# Nanobody variants against tubulin-specific chaperone A

The nanobody in this series was modelled on a helical surface of tubulin-specific chaperone A, where lysines and arginines lie among valines, a leucine and a few acidic residues.

Target sequence: MDLKRQVKVKTGVVKRLRKELAMYEQEKIQNDKRVEDMKASGADTYDVRQAERVADESAMMIPDCKVRFEAAIVDLQNLTDAEKENEEINGTEEFKLALEALEG

Starting nanobody (VHH): EVQLLESGGGEVQPGGSLRLSCAASGFTFELYTLEWYRQAPGKQREWVSEIDADSGTYYAESVKGRFTISRDNAKNTLYLQMSSLRAEDTAVYYCAKVDLGPGDEIYEHWGQGTLVTVKP

Predicted complex (target, then binder):
Amino acid sequence: MDLKRQVKVKTGVVKRLRKELAMYEQEKIQNDKRVEDMKASGADTYDVRQAERVADESAMMIPDCKVRFEAAIVDLQNLTDAEKENEEINGTEEFKLALEALEG
Amino acid sequence: EVQLLESGGGEVQPGGSLRLSCAASGFTFELYTLEWYRQAPGKQREWVSEIDADSGTYYAESVKGRFTISRDNAKNTLYLQMSSLRAEDTAVYYCAKVDLGPGDEIYEHWGQGTLVTVKP
């Protein structure tokens, strides 16, 4: 397997999971706000419960996404650490982008 | 189910232009890095270009300055604008979504490809 391809693919996974986690966290904030606003305005009890279920369901995605994101970070860190003195890779654009993705 | 469908290939003269499209479905398009590859007859598939979820773009040295990758997240469509085409650009062009499977196996979802022929 091409080492540059491994670096590129694992970098993409880190970037995707970071963005996916941020998306779920933003969704949770928005859903919690909606529930608060509905309660403050005296919305129907049934409607409040449905909004609460939506908020709970979106929040459940966060722990699994965090676990997968942290694993992807460790995996990419291990690869870049193992190859940091490999002159065939350590000067490549792929390697630079991997290091940038790890910084966040 | 992941689906990628390339279009826009055809015959052009040297120095000409083509715009390739890749219609995507079956995944959250905006979250993924997407790539273009090409395979000339009798040769190995080679990486051409990539666009990440932040719209950062990257190119193989052989196409820098001539090809432009872009995405339209509202239409779930990836594009490759090709200009100053040369005979060596003749190939089947594929869009790709690359993923990491269980046990850290790398796998690709490929389209069927679209043929670009640059006449000598």

Every structure and outcome here was computed, and none was measured. Each step edited the working design, meaning the best binder so far.

## Step 1: Positions 53 and 56

Here is what Ala53 to Leu and Gly56 to Leu did to the binder: they raised its predicted affinity greatly. The starting design had no reliable placement on the target. Now, in CDR2, Leu53 lay against target Lys15 and Arg16, and Leu56 grazed target Leu97. Lysine and arginine have long hydrocarbon stems, which plausibly suited leucine, though neither edit was tested alone. Both entered the working design.

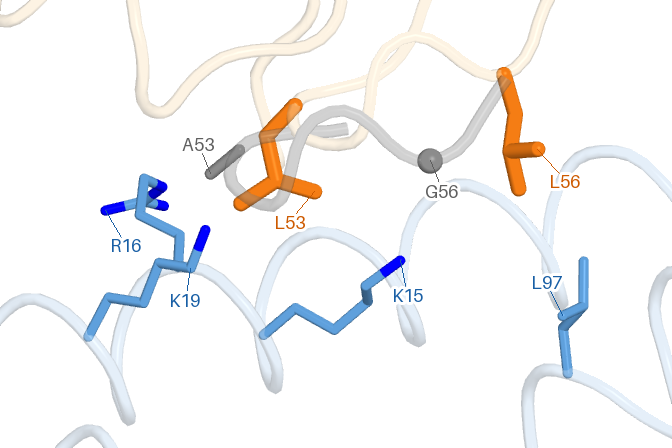
Ala53 to Leu and Gly56 to Leu, with old side chains gray, new ones orange, and target Lys15, Arg16, Lys19 and Leu97 blue. The close-ups each come from a single predicted structure, whose polar contacts are dashed; only those that persist from model to model count as bonds in the text.

## Step 2: Positions 35, 53 and 54

Note: Glu35 to Gln, Leu53 to Tyr and Asp54 to Gln were predicted to weaken the complex severely. Glu35 had formed a salt bridge with target Arg5, and Asp54 with target Lys15 and Lys19. The variant could not be placed reliably, perhaps because it lost negative charge or because tyrosine fitted poorly where Leu53 had sat.

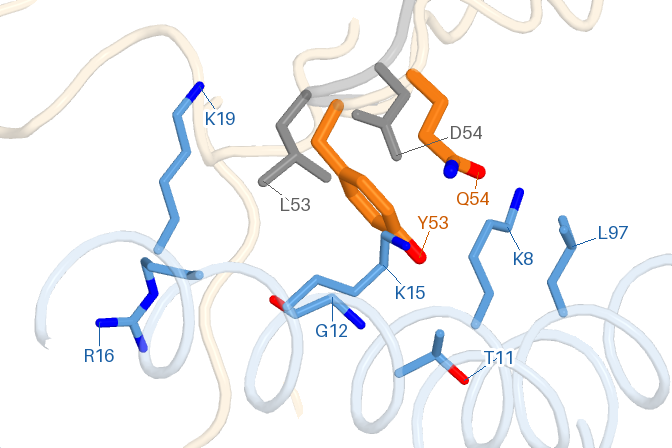
Leu53 to Tyr and Asp54 to Gln, with target Lys15, Arg16 and Lys19.

## Step 3: Positions 35, 53 and 106

Computationally, the binder carrying Glu35 to Gln, Leu53 to Gln and Ile106 to Tyr bound far less favorably than the working design. Ile106 in CDR3 had rested on target Met1, Arg5 and Val9. With that contact, the Leu53 packing and the Glu35 salt bridge all edited, and no trustworthy structure, the cause stayed open.

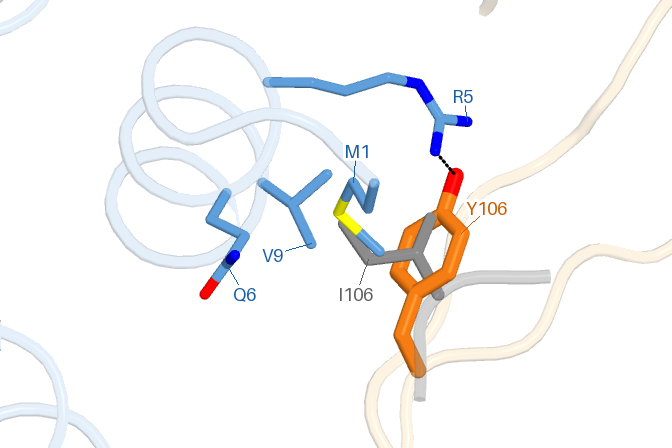
Ile106 to Tyr, with target Met1, Arg5, Gln6 and Val9.

## Step 4: Positions 31 and 108

Entry for Leu31 to Arg and Glu108 to Tyr: a large predicted regression. Leu31 in CDR1 had covered target Arg16, Lys19 and Glu20, while Glu108 had paired with target Arg5. No dependable pose emerged. Both edits made the binder more positive, probably a poor match for this basic surface.

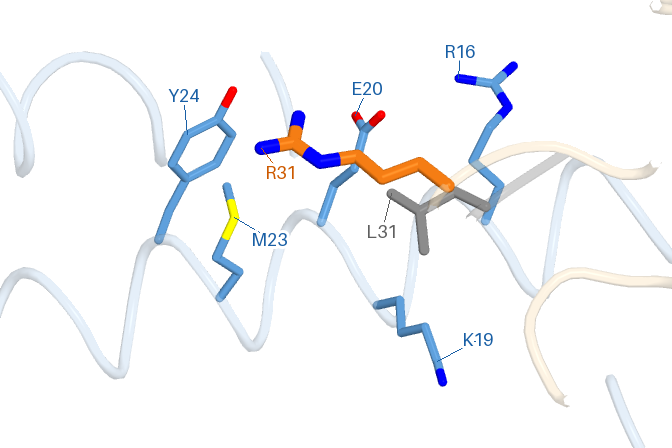
Leu31 to Arg, with target Arg16, Lys19 and Glu20.

## Step 5: Positions 32 and 58

Here is what Tyr32 to Arg and Tyr58 to Glu did: they left predicted affinity about the same. Arg32 still leaned on target Arg16, but lost the tyrosine's hydrogen bond and brought like charges together. Glu58 exchanged packing on target Lys8 for a salt bridge, while approaching the acidic target Glu94. Gains and costs may have cancelled, and neither edit was kept.

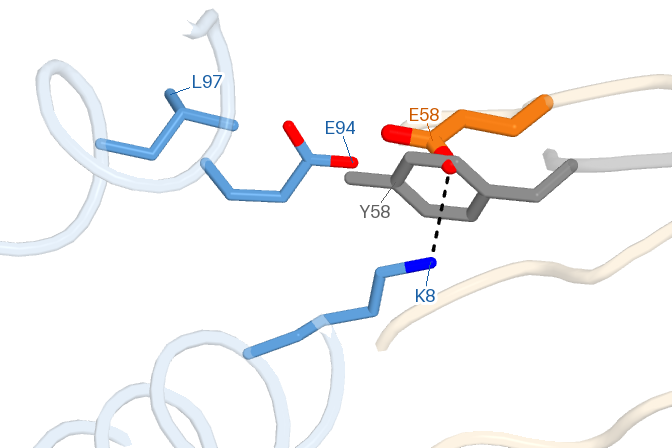
Tyr58 to Glu, with target Lys8, Glu94 and Leu97.

## Step 6: Positions 31 and 32

Note: Leu31 to Asn and Tyr32 to Ala were expected to weaken the complex greatly. Both original residues had pressed against target Arg16, with Tyr32 also hydrogen bonding to it. The variant had no settled position, suggesting that a polar side chain and a tiny one together could not replace this cover.

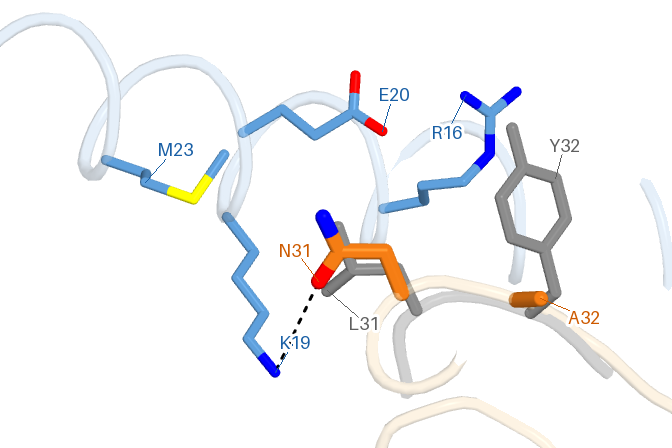
Leu31 to Asn and Tyr32 to Ala, with target Arg16, Lys19 and Glu20.

## Step 7: Positions 57 and 106

Computationally, the binder with Thr57 to Ala and Ile106 to Pro bound less favorably than the working design. Position 57 had no persistent target contact in either form. Pro106 kept target Val9 but lost Met1 and Arg5, and binder Asp104 stopped packing against target Lys10. Proline's short, rigid ring may have altered how CDR3 lay.

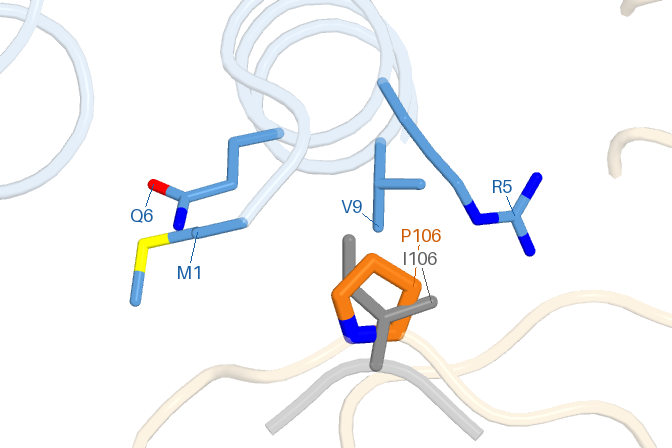
Ile106 to Pro, with target Met1, Arg5, Gln6 and Val9.

## Step 8: Positions 32, 99 and 104

Entry for Tyr32 to Trp, Asp99 to Leu and Asp104 to Gly: a predicted improvement. Trp32 lay on target Arg16 without the old hydrogen bond, and position 99 made no lasting contact before or after. Gly104 gave up packing and a salt bridge with target Lys10, but removed a negative charge near target Asp75. The broader ring or the relieved repulsion may have helped. All three edits were carried forward.

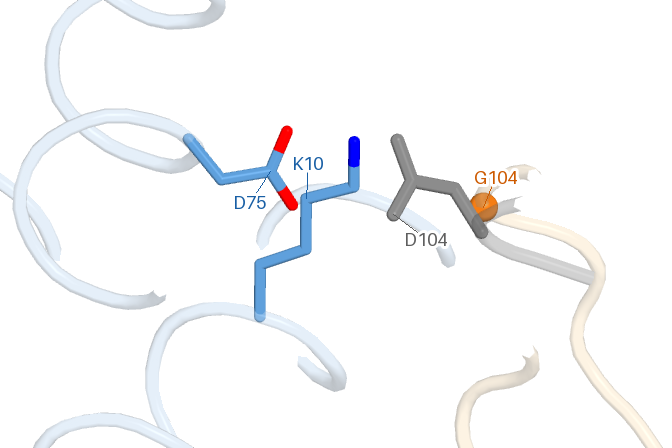
Asp104 to Gly, with target Lys10 and Asp75.

## Step 9: Positions 31, 100 and 104

Here is what Leu31 to Ile, Leu100 to Tyr and Gly104 to Asp did: they lowered predicted affinity sharply. Ile31 additionally reached target Met23. Tyr100 retained packing on target Val9, Lys10 and Val13 and hydrogen bonded to Lys10, with which Asp104 regained its salt bridge. However, binder Val98 lost target Val9, and binder Ile106 lost target Arg5 and Gln6. Disturbed CDR3 packing may have outweighed the additions.

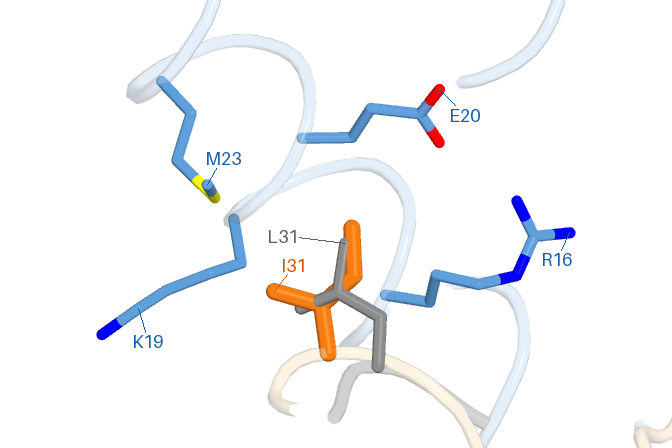
Leu31 to Ile, with target Arg16, Lys19, Glu20 and Met23.

## Step 10: Positions 31, 53 and 100

Note: Leu31 to Arg, Leu53 to Val and Leu100 to Lys were predicted to give a much weaker complex. Each leucine had touched a target lysine, respectively Lys19, Lys15 and Lys10. No convincing pose remained, plausibly because new positive charges faced those of the target.

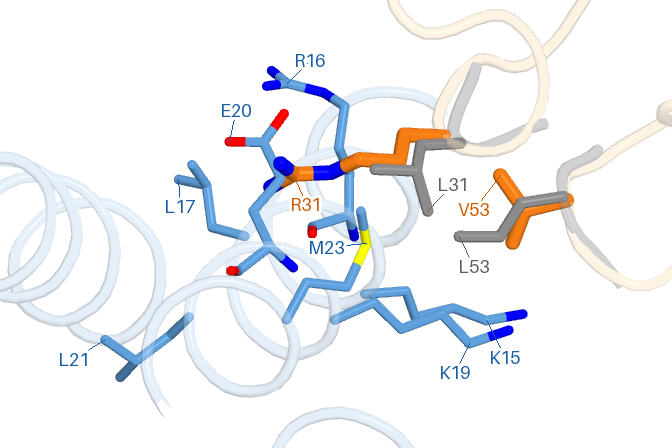
Leu31 to Arg and Leu53 to Val, overlaid on the earlier design's pose, with target Lys15, Arg16 and Lys19.

## Step 11: Positions 50, 53 and 58

Computationally, the binder carrying Glu50 to Arg, Leu53 to Lys and Tyr58 to Phe bound far less favorably. Glu50 had formed salt bridges with target Arg5 and Lys8, while Leu53 and Tyr58 had rested on target Lys15 and Lys8 respectively. The variant's placement was uncertain, and repulsion at 50 and 53 seemed a likelier cause than the missing hydroxyl at 58.

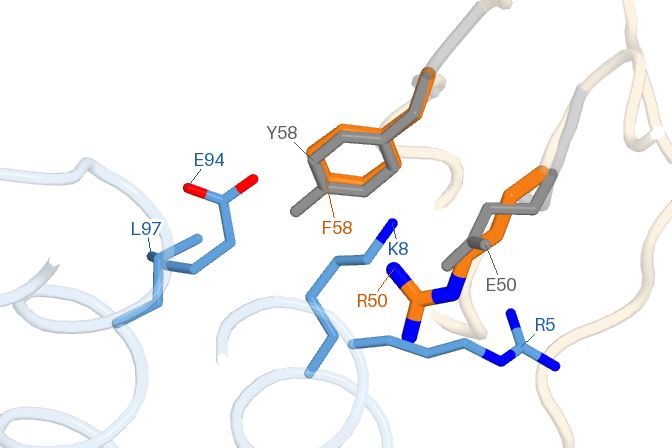
Glu50 to Arg and Tyr58 to Phe, overlaid on the earlier design's pose, with target Arg5 and Lys8.

## Step 12: Positions 32 and 98

Entry for Trp32 to Glu and Val98 to Ile: a large computed regression. Glu32 gained a salt bridge with target Arg16, but Ile98 only brushed target Arg5 and Val9, where valine had sat against Val9. Binder Leu100 also lost Val9, and binder Ile106 lost target Arg5 and Gln6. The new charge pair apparently could not offset the missing ring, the looser CDR3, or both.

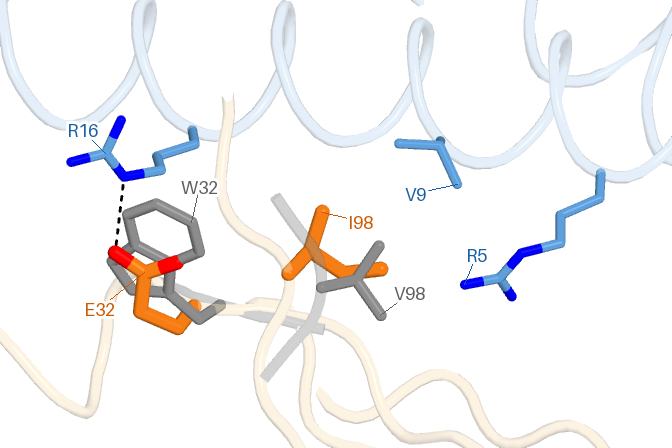
Val98 to Ile and Trp32 to Glu, with target Arg5, Val9 and Arg16.

## Step 13: Positions 50, 56 and 106

Here is what Glu50 to Arg, Leu56 to Lys and Ile106 to Val did: they cut predicted affinity heavily. The edits reversed the charge facing target Arg5 and Lys8, put a charge beside target Leu97, and shortened a side chain on target Val9. Any of these could explain why no reliable pose was found.

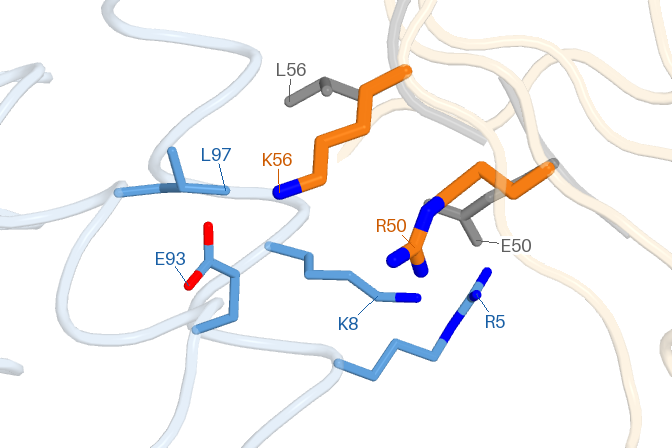
Glu50 to Arg and Leu56 to Lys, overlaid on the earlier design's pose, with target Arg5, Lys8 and Leu97.

## Step 14: Positions 31, 32 and 35

Note: Leu31 to Ser, Trp32 to Tyr and Glu35 to Ser were expected to weaken the complex drastically. The binder could no longer be positioned with confidence. Tyrosine had served at 32 before, so suspicion fell on losing either Leu31's packing around target Arg16 or Glu35's salt bridge with target Arg5.

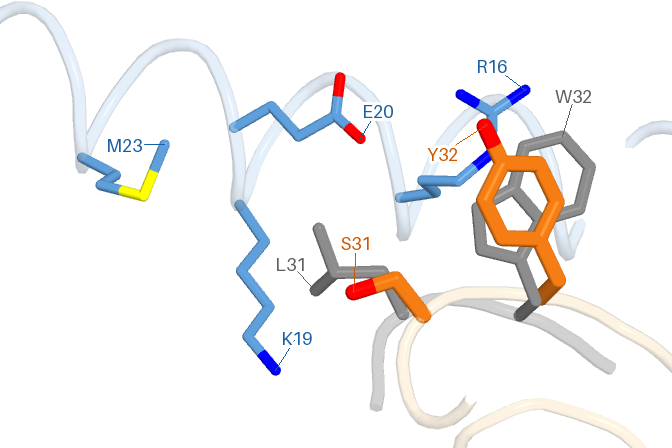
Leu31 to Ser and Trp32 to Tyr, with target Arg16, Lys19 and Glu20.

## Step 15: Positions 31 and 54

Computationally, the binder with Leu31 to Asp and Asp54 to Gln bound far less favorably. Its pose was unresolved although net charge was unchanged, suggesting that the location of an acid matters. Asp54 had paired with target Lys15 and Lys19, whereas Asp31 replaced a nonpolar contact beside target Glu20.

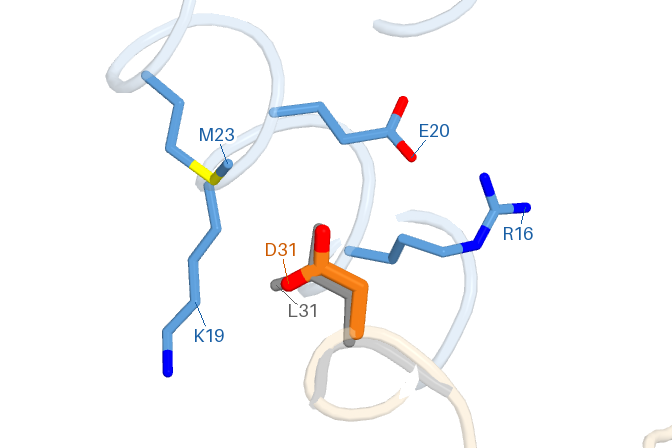
Leu31 to Asp, overlaid on the earlier design's pose, with target Arg16, Lys19 and Glu20.

## Step 16: Positions 56, 100 and 106

Entry for Leu56 to Val, Leu100 to Trp and Ile106 to Leu: a steep predicted regression. Leu56 had contacted target Leu97, and Leu100 and Ile106 had shared target Val9. All the replacements were hydrophobic, yet no credible pose resulted, so size and shape probably mattered too.

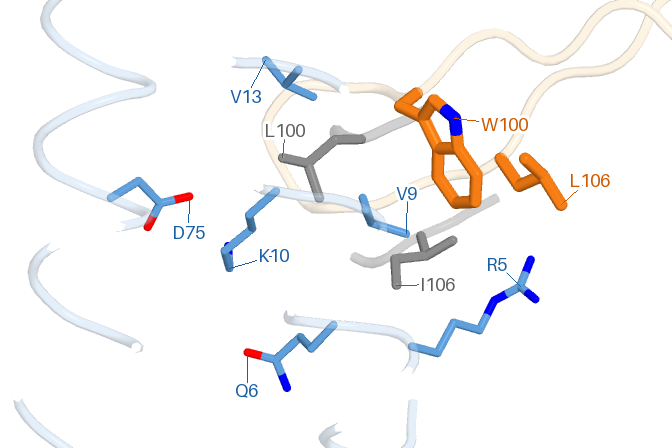
Leu100 to Trp and Ile106 to Leu, with target Arg5, Val9, Lys10 and Val13.

## Step 17: Positions 31, 56 and 106

Here is what Leu31 to Pro, Leu56 to Arg and Ile106 to Leu did: they greatly reduced modelled affinity. The structure was too uncertain to read. Proline may have distorted CDR1 beside target Arg16, arginine may have suited target Leu97 poorly, or different branching at 106 may have spoiled the fit on target Val9.

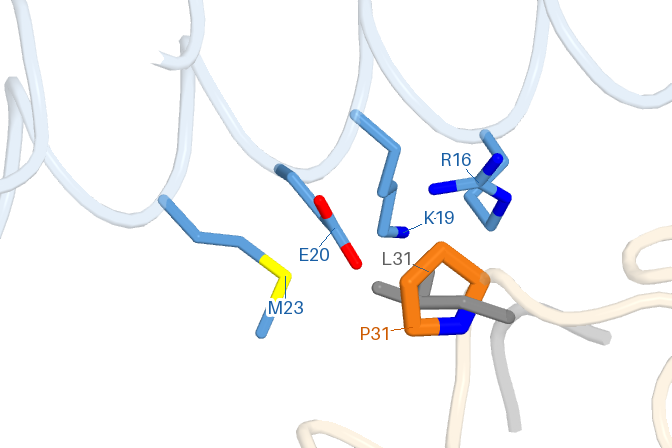
Leu31 to Pro, with target Arg16, Lys19 and Glu20.

## Step 18: Positions 35, 56 and 58

Note: Glu35 to Ser, Leu56 to Ile and Tyr58 to Met were predicted to strengthen the complex. Ser35 only skimmed target Arg5, so the former salt bridge was dispensable in this combination. Ile56 kept target Leu97 and added a backbone hydrogen bond to target Lys8. Flexible Met58 lay along target Lys4, Arg5 and Lys8, where tyrosine had reached only Lys8.

Binder Trp47 and Glu50 also gained packing on target Arg5, and Glu50 traded its salt bridge with target Lys8 for packing. Broader cover of these stems may explain the gain. All three edits were kept.

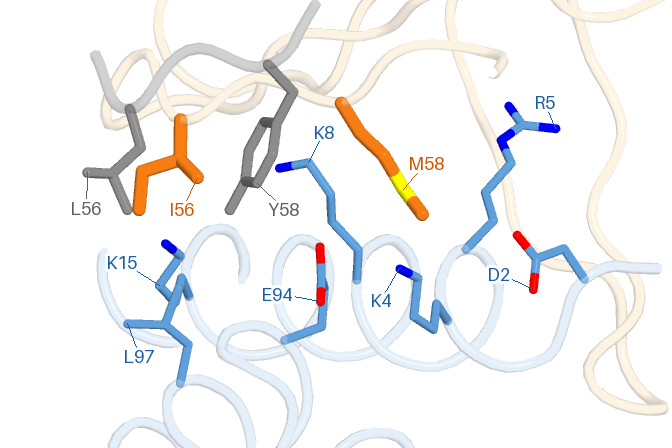
Tyr58 to Met and Leu56 to Ile, with target Lys4, Arg5, Lys8 and Leu97.

## The resulting design and what the target favors

The best design combined the edits of steps 1, 8 and 18. Its predicted binding ranked far above the start, with moderate confidence in the interface.

Final sequence: EVQLLESGGGEVQPGGSLRLSCAASGFTFELWTLSWYRQAPGKQREWVSEIDLDSITMYAESVKGRFTISRDNAKNTLYLQMSSLRAEDTAVYYCAKVLLGPGGEIYEHWGQGTLVTVKP

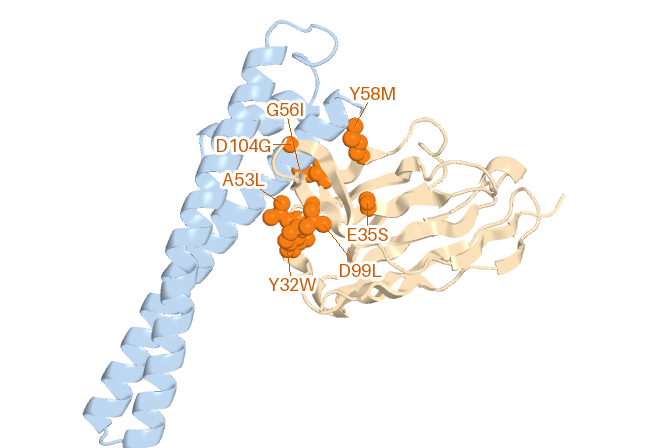
The whole final complex, with the target pale blue, the binder pale orange and side chains that differ from the start as orange spheres.

The predictions favor nonpolar side chains laid along the target's lysines and arginines: binder Leu31 and an aromatic residue at 32 on target Arg16, Leu53 on target Lys15 and Lys19, and Met58 across target Lys4, Arg5 and Lys8. Isoleucine or leucine at 56 suits target Leu97. In CDR3, Val98, Leu100 and Ile106 gather around target Val9, and every variant that altered one of them ranked lower.

Around this packing, the models favor binder acids at 50, 52 and 54, paired with target Arg5, Lys8 and Lys15. Framework Tyr37 and Trp47 also engage target Arg5, though they and Asp52 were never varied.

The predictions argue against positive charge at 31, 50, 53, 56 or 100, small or polar residues at 31, and new salt bridges that come at the expense of CDR3 packing. Because edits always came in groups, each single-position preference remains an inference.